# A minibinder for the nickel uptake substrate-specific transmembrane region

Target, the nickel uptake substrate-specific transmembrane region: MVGVPKHESESRGPGRLAGVRSRRRNLLRMAALLAPLIAVAGCSGNDGRVAVYPVKGKVTVGGEVPEGALVVLHPTGGAGATEHSPSGKVKQDGSFSLTTYEAEDGAPAGNYVATIQWNKLIKKGNDFVAGPNAVAKEYGSKDSSPWQVTVESKPNELPPREIK

Starting minibinder: QSYKKLKVKVINKNGVPLTVELERDGKTLILHITSPDGKSIRIHIKQPFPDGDVEIIINRNPDGDWITIKIENEEVDLLLPEELRFQ

Computed backbone of the complex, before any changes:
């Protein structure tokens, strides 16, 4: 009678939620849109999302707050590869909170290279003009950025980053 | 004409409903974006890019849509104007 079958669920702790709860939502793709408008509610099964954890950071560039700059996290190696890149816009106090699926929900746990781009966008008539990145060029590409970030399975507050 | 067409690989993450085309203007680029409701804008990107294959990634974020353009070792990530944000 051993109630505890396997061990995947190692956590014997009661209260282990099954926080999983929804394993049930595994799987089904909502592939065929046309069949059901409803299914769209859709979301049976696994919707392809992975667990995310809050991530907050703060950055300055040349001693200034790069308000409106875009910070993007790029997985390194095998960090939970998803099609969603965690990203955040720098606020007027220099802080940013990462978004993957829903506003400020964070990022999957794993290791990342962070990039930051601060391209001033100016409206000119019916067009826009985007200036070059005002951050040191190496920080603008995942192939060169020295900014490494680790996201743990818990709320994360990154060390402040000062970029020259 | 220096370029008739660029070879562009477009990856649309999160299903952002934007159409994107890229045109070269000398060493810089002009990005044409059209939303599903027919609104379109042009963005003149003053960063020079080398010749090469182009990768464009369109991303949706609750706080804004952004687009990544990469050619060789040059890359730009641009937050799109809110006027273009699909509602």
């Amino acid at each position: 009678m051993v109630g505890v079958p396997k061990h995947e669920s190692e956590s014997r702790g009661p209260g282990r939620l099954a926080g999983v709860r929804s394993r049930r939502r595994n799987l089904l793709r909502m592939a065929a849109l046309l069949a059901p408008l409803i299914a769209v509610a859709g979301c049976s099964g696994n919707d392809g999302r992975v667990a995310v954890y809050p991530v907050k950071g703060k950055v300055t560039v040349g001693g200034e707050v790069p308000e409106g700059a875009l910070v993007v996290l790029h997985p390194t190696g095998g960090a939970g590869a998803t099609e969603h890149s965690p990203s955040g816009k720098v606020k007027q106090d220099g802080s940013f909170s990462l978004t993957t699926y829903e506003a400020e929900d964070g990022a999957p746990a794993g290791n990342y290279v962070a990039t930051i781009q601060w391209n001033k966008l100016i409206k000119k008539g019916n067009d826009f003009v985007a200036g070059p990145n005002a951050v040191a060029k190496e920080y603008g590409s995942k192939d060169s950025s020295p900014w490494q970030v680790t996201v743990e399975s818990k709320p994360n507050e990154l060390p402040p980053r000062e970029i020259k | 004409q220096s370029y008739k067409k660029l070879k562009v690989k477009v990856i649309n993450k999160n299903g952002v409903p934007l159409t994107v085309e890229l045109e070269r203007d000398g060493k810089t680029l002009i990005l044409h974006i059209t939303s599903p409701d027919g609104k379109s804008i042009r963005i003149h990107i003053k960063q020079p890019f080398p010749d090469g294959d182009v990768e464009i990634i369109i991303n949706r974020n609750p706080d804004g849509d952004w687009i990544t353009i990469k050619i060789e070792n040059e890359e730009v990530d641009l937050l799109l104007p809110e006027e273009l944000r699909f509602q």

All structures and outcomes described here are a model's predictions, plausible but never checked by experiment.

## The face around target Ala130

P62E/V76T/L78N, when placed in the starting design, the first parent, shifted predicted binding sharply for the worse. Binder Pro62 had rested against target Thr99 and binder Leu78 against target Asn119 and Ala130, while binder Val76 only grazed the surface. Polar replacements may have spoiled these nonpolar contacts, but the model could not place the variant reliably.

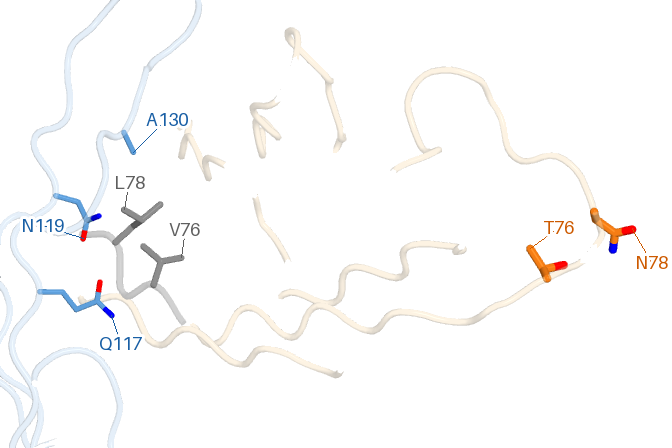
L78N and V76T, overlaid on the parent's pose near target Gln117, Asn119 and Ala130, with old side chains gray, new ones orange and target residues blue. The close-ups each come from a single predicted structure, whose polar contacts are dashed; a bond that most other predictions lack is treated as absent in the text.

Versus the parent, H44M/K46Y/L78N was probably a much weaker binder. Binder His44 and Lys46 had made backbone hydrogen bonds along target Phe128 to Ala130, and His44 also bonded to target Asp127, a role methionine is poorly equipped for. Again no dependable complex emerged, leaving the shared L78N suspect but unproven.

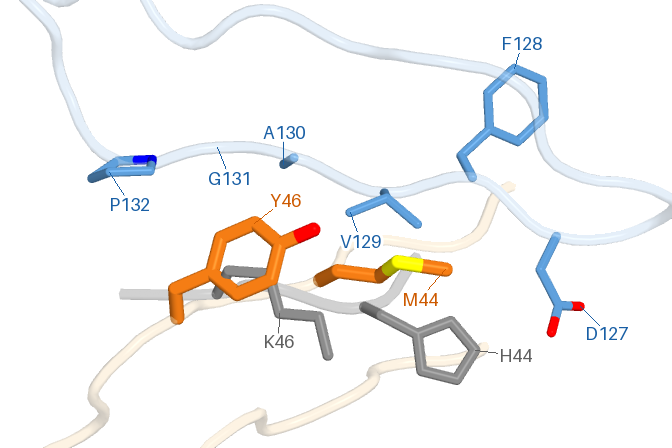
H44M and K46Y, overlaid on the parent's pose beside target Asp127 to Pro132.

Benchmarked against the parent, I45V/Q47A ranked lower for predicted binding. Binder Val45 sat closer to target Ala130 than isoleucine had, while Ala47 gave up glutamine's faint contacts. The binder shifted, bringing its Leu84 to target Phe128 but drawing Ile41 and Ile43 off that ring and Lys46 off target Val129, probably a poor exchange.

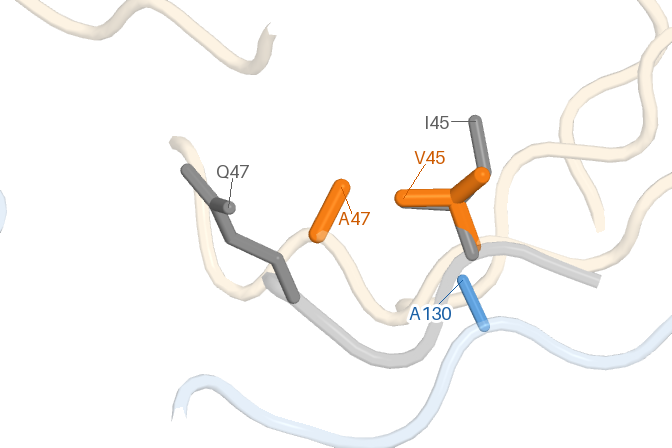
Q47A and I45V near target Ala130, with the parent overlaid on the new pose.

## The patch at target Leu70 and Gln117

I41L/W66Y/D77T left predicted binding about where it was, and the parent stayed. Binder Leu41 covered target Phe128 as isoleucine had. Binder Tyr66 kept tryptophan's contact with target Leu70 but not Ser87, while binder Thr77 reached Leu70 and made a backbone hydrogen bond to target Gln117. Gains and losses apparently balanced.

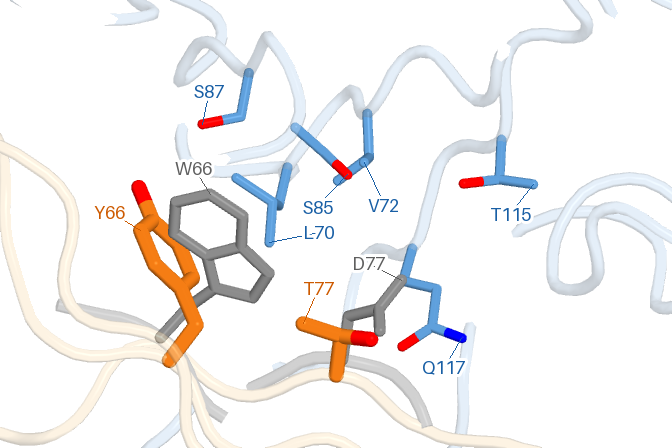
D77T and W66Y among target Leu70, Val72, Ser87 and Gln117.

W66Y/D77S was probably a stronger binder than the parent, and took its place. Here binder Tyr66 met both target Leu70 and Ser87, while binder Ser77 only brushed the target Gln117 that aspartate had leaned on. Shedding a charge beside nonpolar Leu70 may have helped, although the preceding design did so too without a net gain.

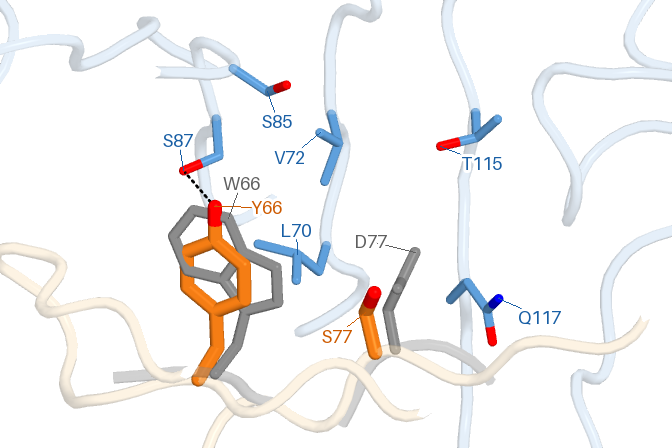
W66Y and D77S among target Leu70, Val72, Ser87 and Gln117.

## The flanking charges and loops

Against this new parent, R42H/L78M/E83I ranked lower for predicted binding. Binder His42 kept the backbone pairing but traded arginine's salt bridge to target Asp127 for a hydrogen bond. Binder Met78 reached target Ala130 but not Asn119, and binder Ile83 lost glutamate's contact with target Phe128. Any of these losses could have mattered.

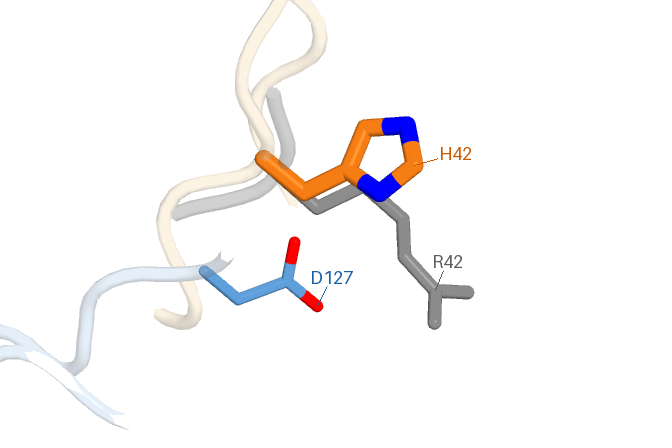
R42H beside target Asp127.

K46L/Y66A/E75K shifted modelled binding unfavorably. Binder Leu46 preserved lysine's contacts, and binder Lys75 lay against target Gln117 instead of Ser141. Without its ring, binder Ala66 hardly reached target Leu70 and left Ser87, a plausible cost. The binder also moved, separating its Asn61 from target Ser87 and its Pro62 from target Thr99.

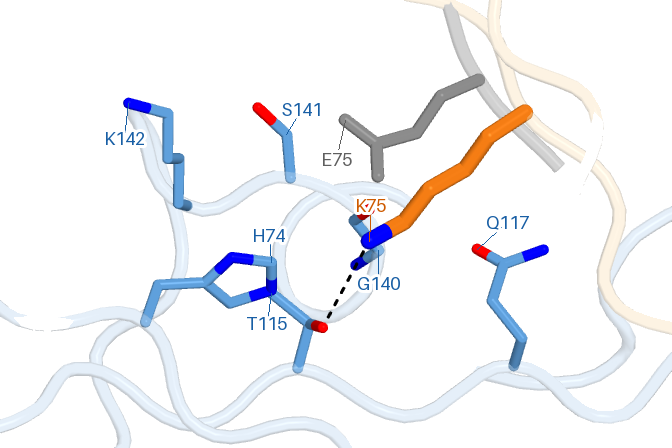
E75K near target Gln117, Ser141 and Lys142.

I43V/I45R/P62G was probably a far weaker binder than the parent. It shortened binder Ile43, which had lain against target Phe128, put a long, charged residue near target Ala130, and removed the rigid binder proline touching target Thr99 and Ala103. No trustworthy complex was obtained, so the causes could not be separated.

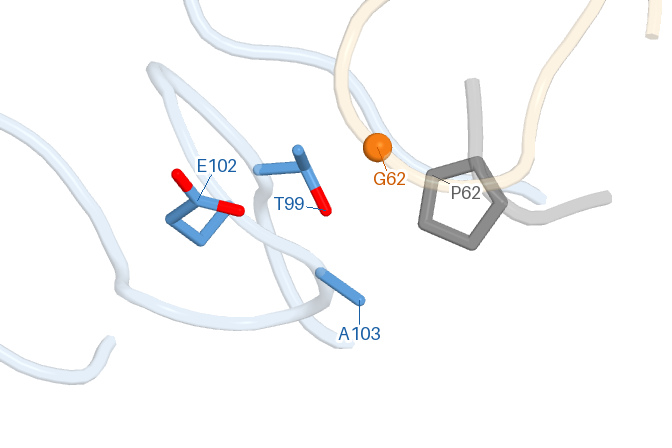
P62G, overlaid on the parent's pose near target Thr99, Glu102 and Ala103.

K46E/E75K/S77K ranked below the parent for predicted binding. Binder Glu46 kept its backbone bond and added target Gly131, and binder Lys77 reached target Leu70 and Gln117. However, binder Lys75 left target Ser141, binder Leu78 left target Asn119, and binder Asn61 switched from target Ser87 to His84. Lysine at 75 may also have been unwelcome near target Lys142.

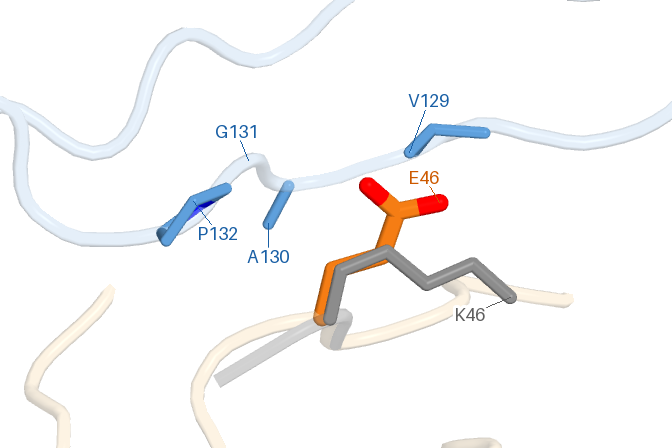
K46E beside target Val129 to Pro132.

E74F/S77I moved predicted binding in the unfavorable direction. Binder Phe74 abandoned glutamate's salt bridge to target Lys137 and found no replacement. Binder Ile77 gained target Leu70 and a backbone bond to Gln117, but its neighbor Leu78 lost both target Asn119 and Ala130. The larger side chain may have gained contact at that neighbor's expense.

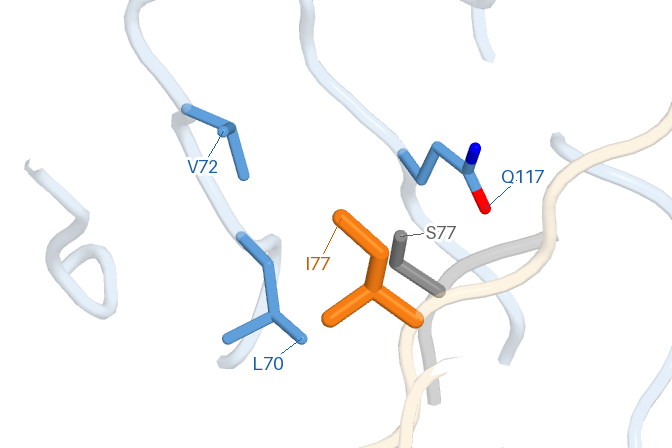
S77I among target Leu70, Val72 and Gln117.

Versus the parent, N61G/L78A was probably much the weaker binder. Glycine removed binder Asn61's hydrogen bond to target Ser87, and binder Ala78 was too short to reach target Asn119 or Ala130. Binder Val76 picked up Asn119, evidently without compensating.

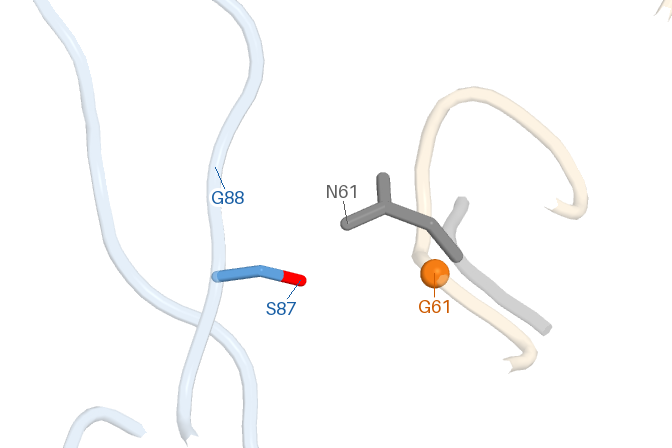
N61G beside target Ser87 and Gly88.

## The surface from target Lys89 to Thr99 and its surroundings

N12T/I58L/L79F ranked higher for predicted binding and became the parent. Binder positions 12 and 58 made no lasting target contact before or after. Leucine at 79 had touched only target Lys89, whereas phenylalanine spanned Lys89 and Leu70. A broad ring suits two such aliphatic surfaces and was the likeliest contributor, although the binder also shifted, bringing its Asp63 against target Thr99.

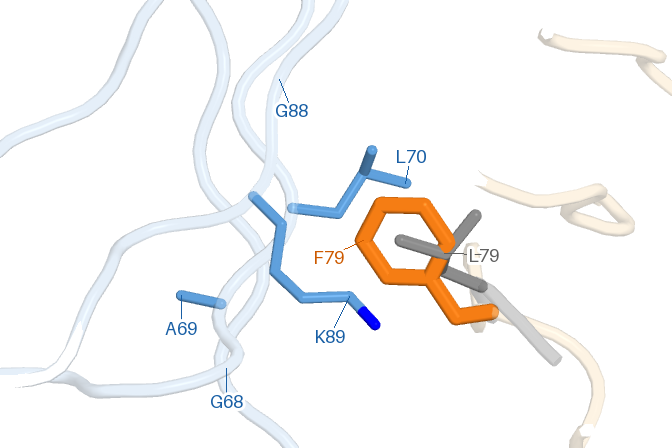
L79F near target Leu70 and Lys89, with the previous binder overlaid on the new pose.

Q47L/E75Q/F79M, placed in this parent, sharply worsened predicted binding. Binder Gln47 had touched target Pro132, binder Glu75 had hydrogen-bonded to target Ser141, and binder Phe79 had bridged target Leu70 and Lys89. Flexible methionine may have been a poor substitute for the ring, but the variant's placement was too uncertain to tell.

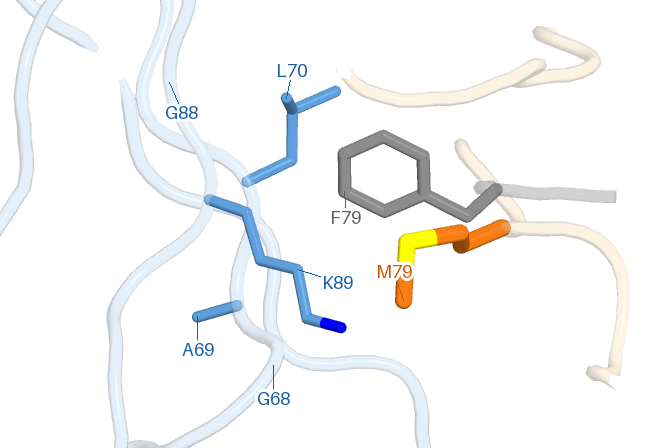
F79M near target Gly68, Leu70 and Lys89.

K13L/Y66F/E74Q was probably a weaker binder than the parent. Binder position 13 stayed clear of the target, and binder Phe66 retained tyrosine's contacts with target Leu70, Val72 and Ser87. Neutral Gln74 lost the salt bridge to target Lys137, the most evident cost. As the binder shifted, its Glu75 also lost the hydrogen bond to target Ser141.

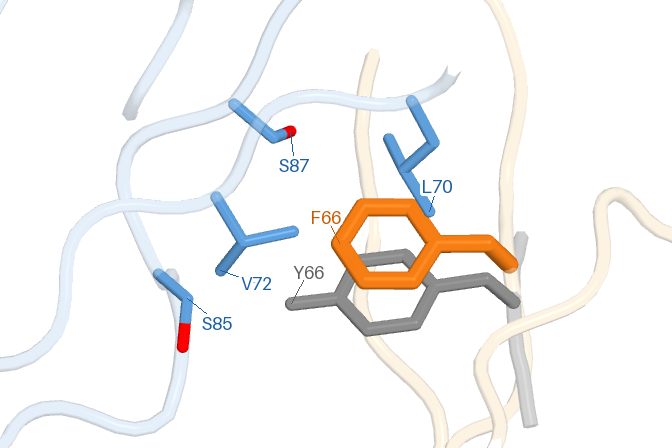
Y66F among target Leu70, Val72 and Ser87.

K7P/D63G/F86Q ranked above the parent for predicted binding and was carried forward. Binder positions 7 and 86 had no persistent target contacts, and binder Gly63 gave up aspartate's hydrogen bond to target Thr99 as the pose changed. The contacts did not explain the gain, though removing an acid near target Glu104 may have eased repulsion.

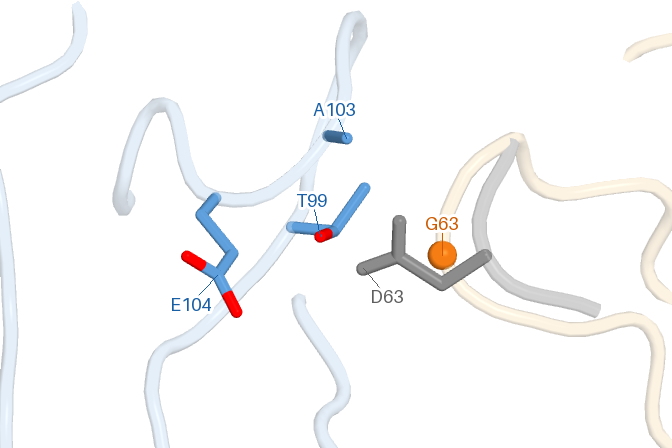
D63G near target Thr99, Ala103 and Glu104.

K13P/V76F/F79I shifted predicted binding unfavorably from the new parent. Binder Pro13 made no contact, and binder Ile79 still touched target Leu70 and Lys89. Binder Phe76 reached target Asn119 and Ala130, but binder Leu78 lost Asn119, suggesting competition for that surface. The salt bridge from binder Lys70 to target Asp143 also disappeared.

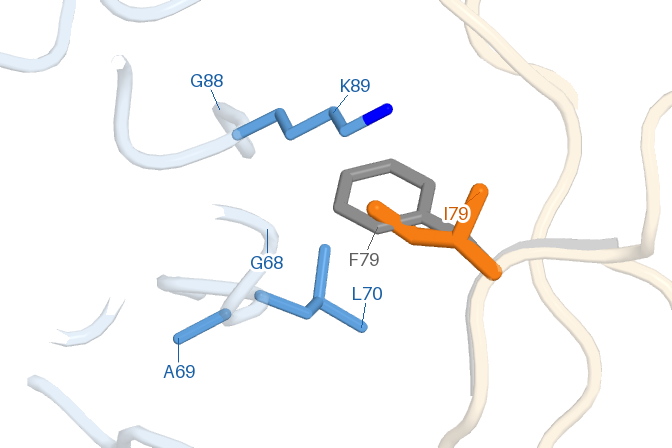
F79I near target Gly68, Leu70 and Lys89.

Versus the parent, S77D/F79L was probably a far weaker binder. Both restored starting residues kept their partners: target Gln117 for binder Asp77, and target Leu70 and Lys89 for binder Leu79. Farther away, binder Asn61 lost its hydrogen bond to target Ser87 and binder Pro62 left target Glu102. These changes hardly explained so large a drop, but it supported the value of serine, phenylalanine or both.

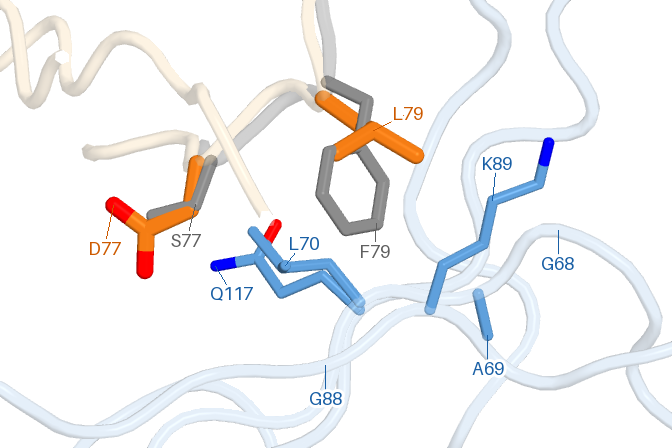
F79L and S77D near target Leu70, Lys89 and Gln117.

## The complete interface

The best design carried K7P/N12T/I58L/D63G/W66Y/D77S/L79F/F86Q. Its interface was modelled with confidence, and its predicted binding was far better than that of the starting design.

Its sequence: QSYKKLPVKVITKNGVPLTVELERDGKTLILHITSPDGKSIRIHIKQPFPDGDVEIILNRNPGGDYITIKIENEEVSLFLPEELRQQ

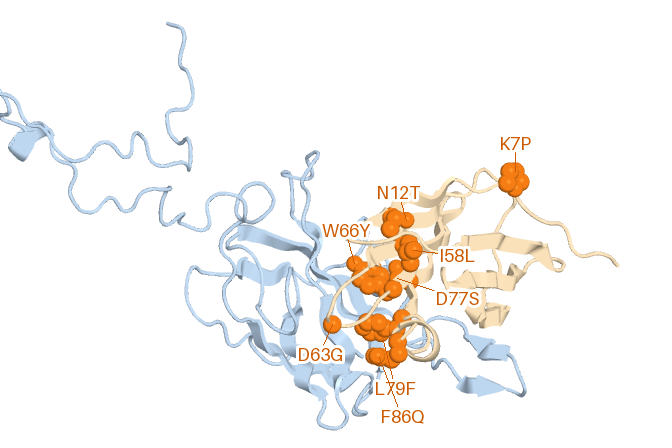
The final complex, with the target pale blue, the binder pale orange and side chains differing from the start shown as orange spheres.

The predictions favored a binder whose residues 42, 44 and 46 paired through the backbone with target Phe128 and Ala130, with aliphatic side chains at binder 41 and 43 and proline at 81 around the Phe128 ring. They favored leucine at binder 78 against target Asn119 and Ala130, and aromatic rings at binder 66 and 79 around target Leu70, with small, neutral serine at 77. Binder Asn61 and Pro62 held the surface at target Ser87 and Thr99.

Among polar contacts, the favored design paired binder Arg42, Lys70, Glu74 and Glu83 with target Asp127, Asp143, Lys137 and Lys123, respectively, and binder Glu75 with target Ser141.

Because mutations always came in groups, these preferences remained inferences. The predictions argued against replacing binder Leu78, Pro62, Glu74 or Glu75, removing the ring at 66 or 79, and adding bulk or charge at 77. Extra contacts at binder 76 or 77 brought no predicted benefit when Leu78 lost its own.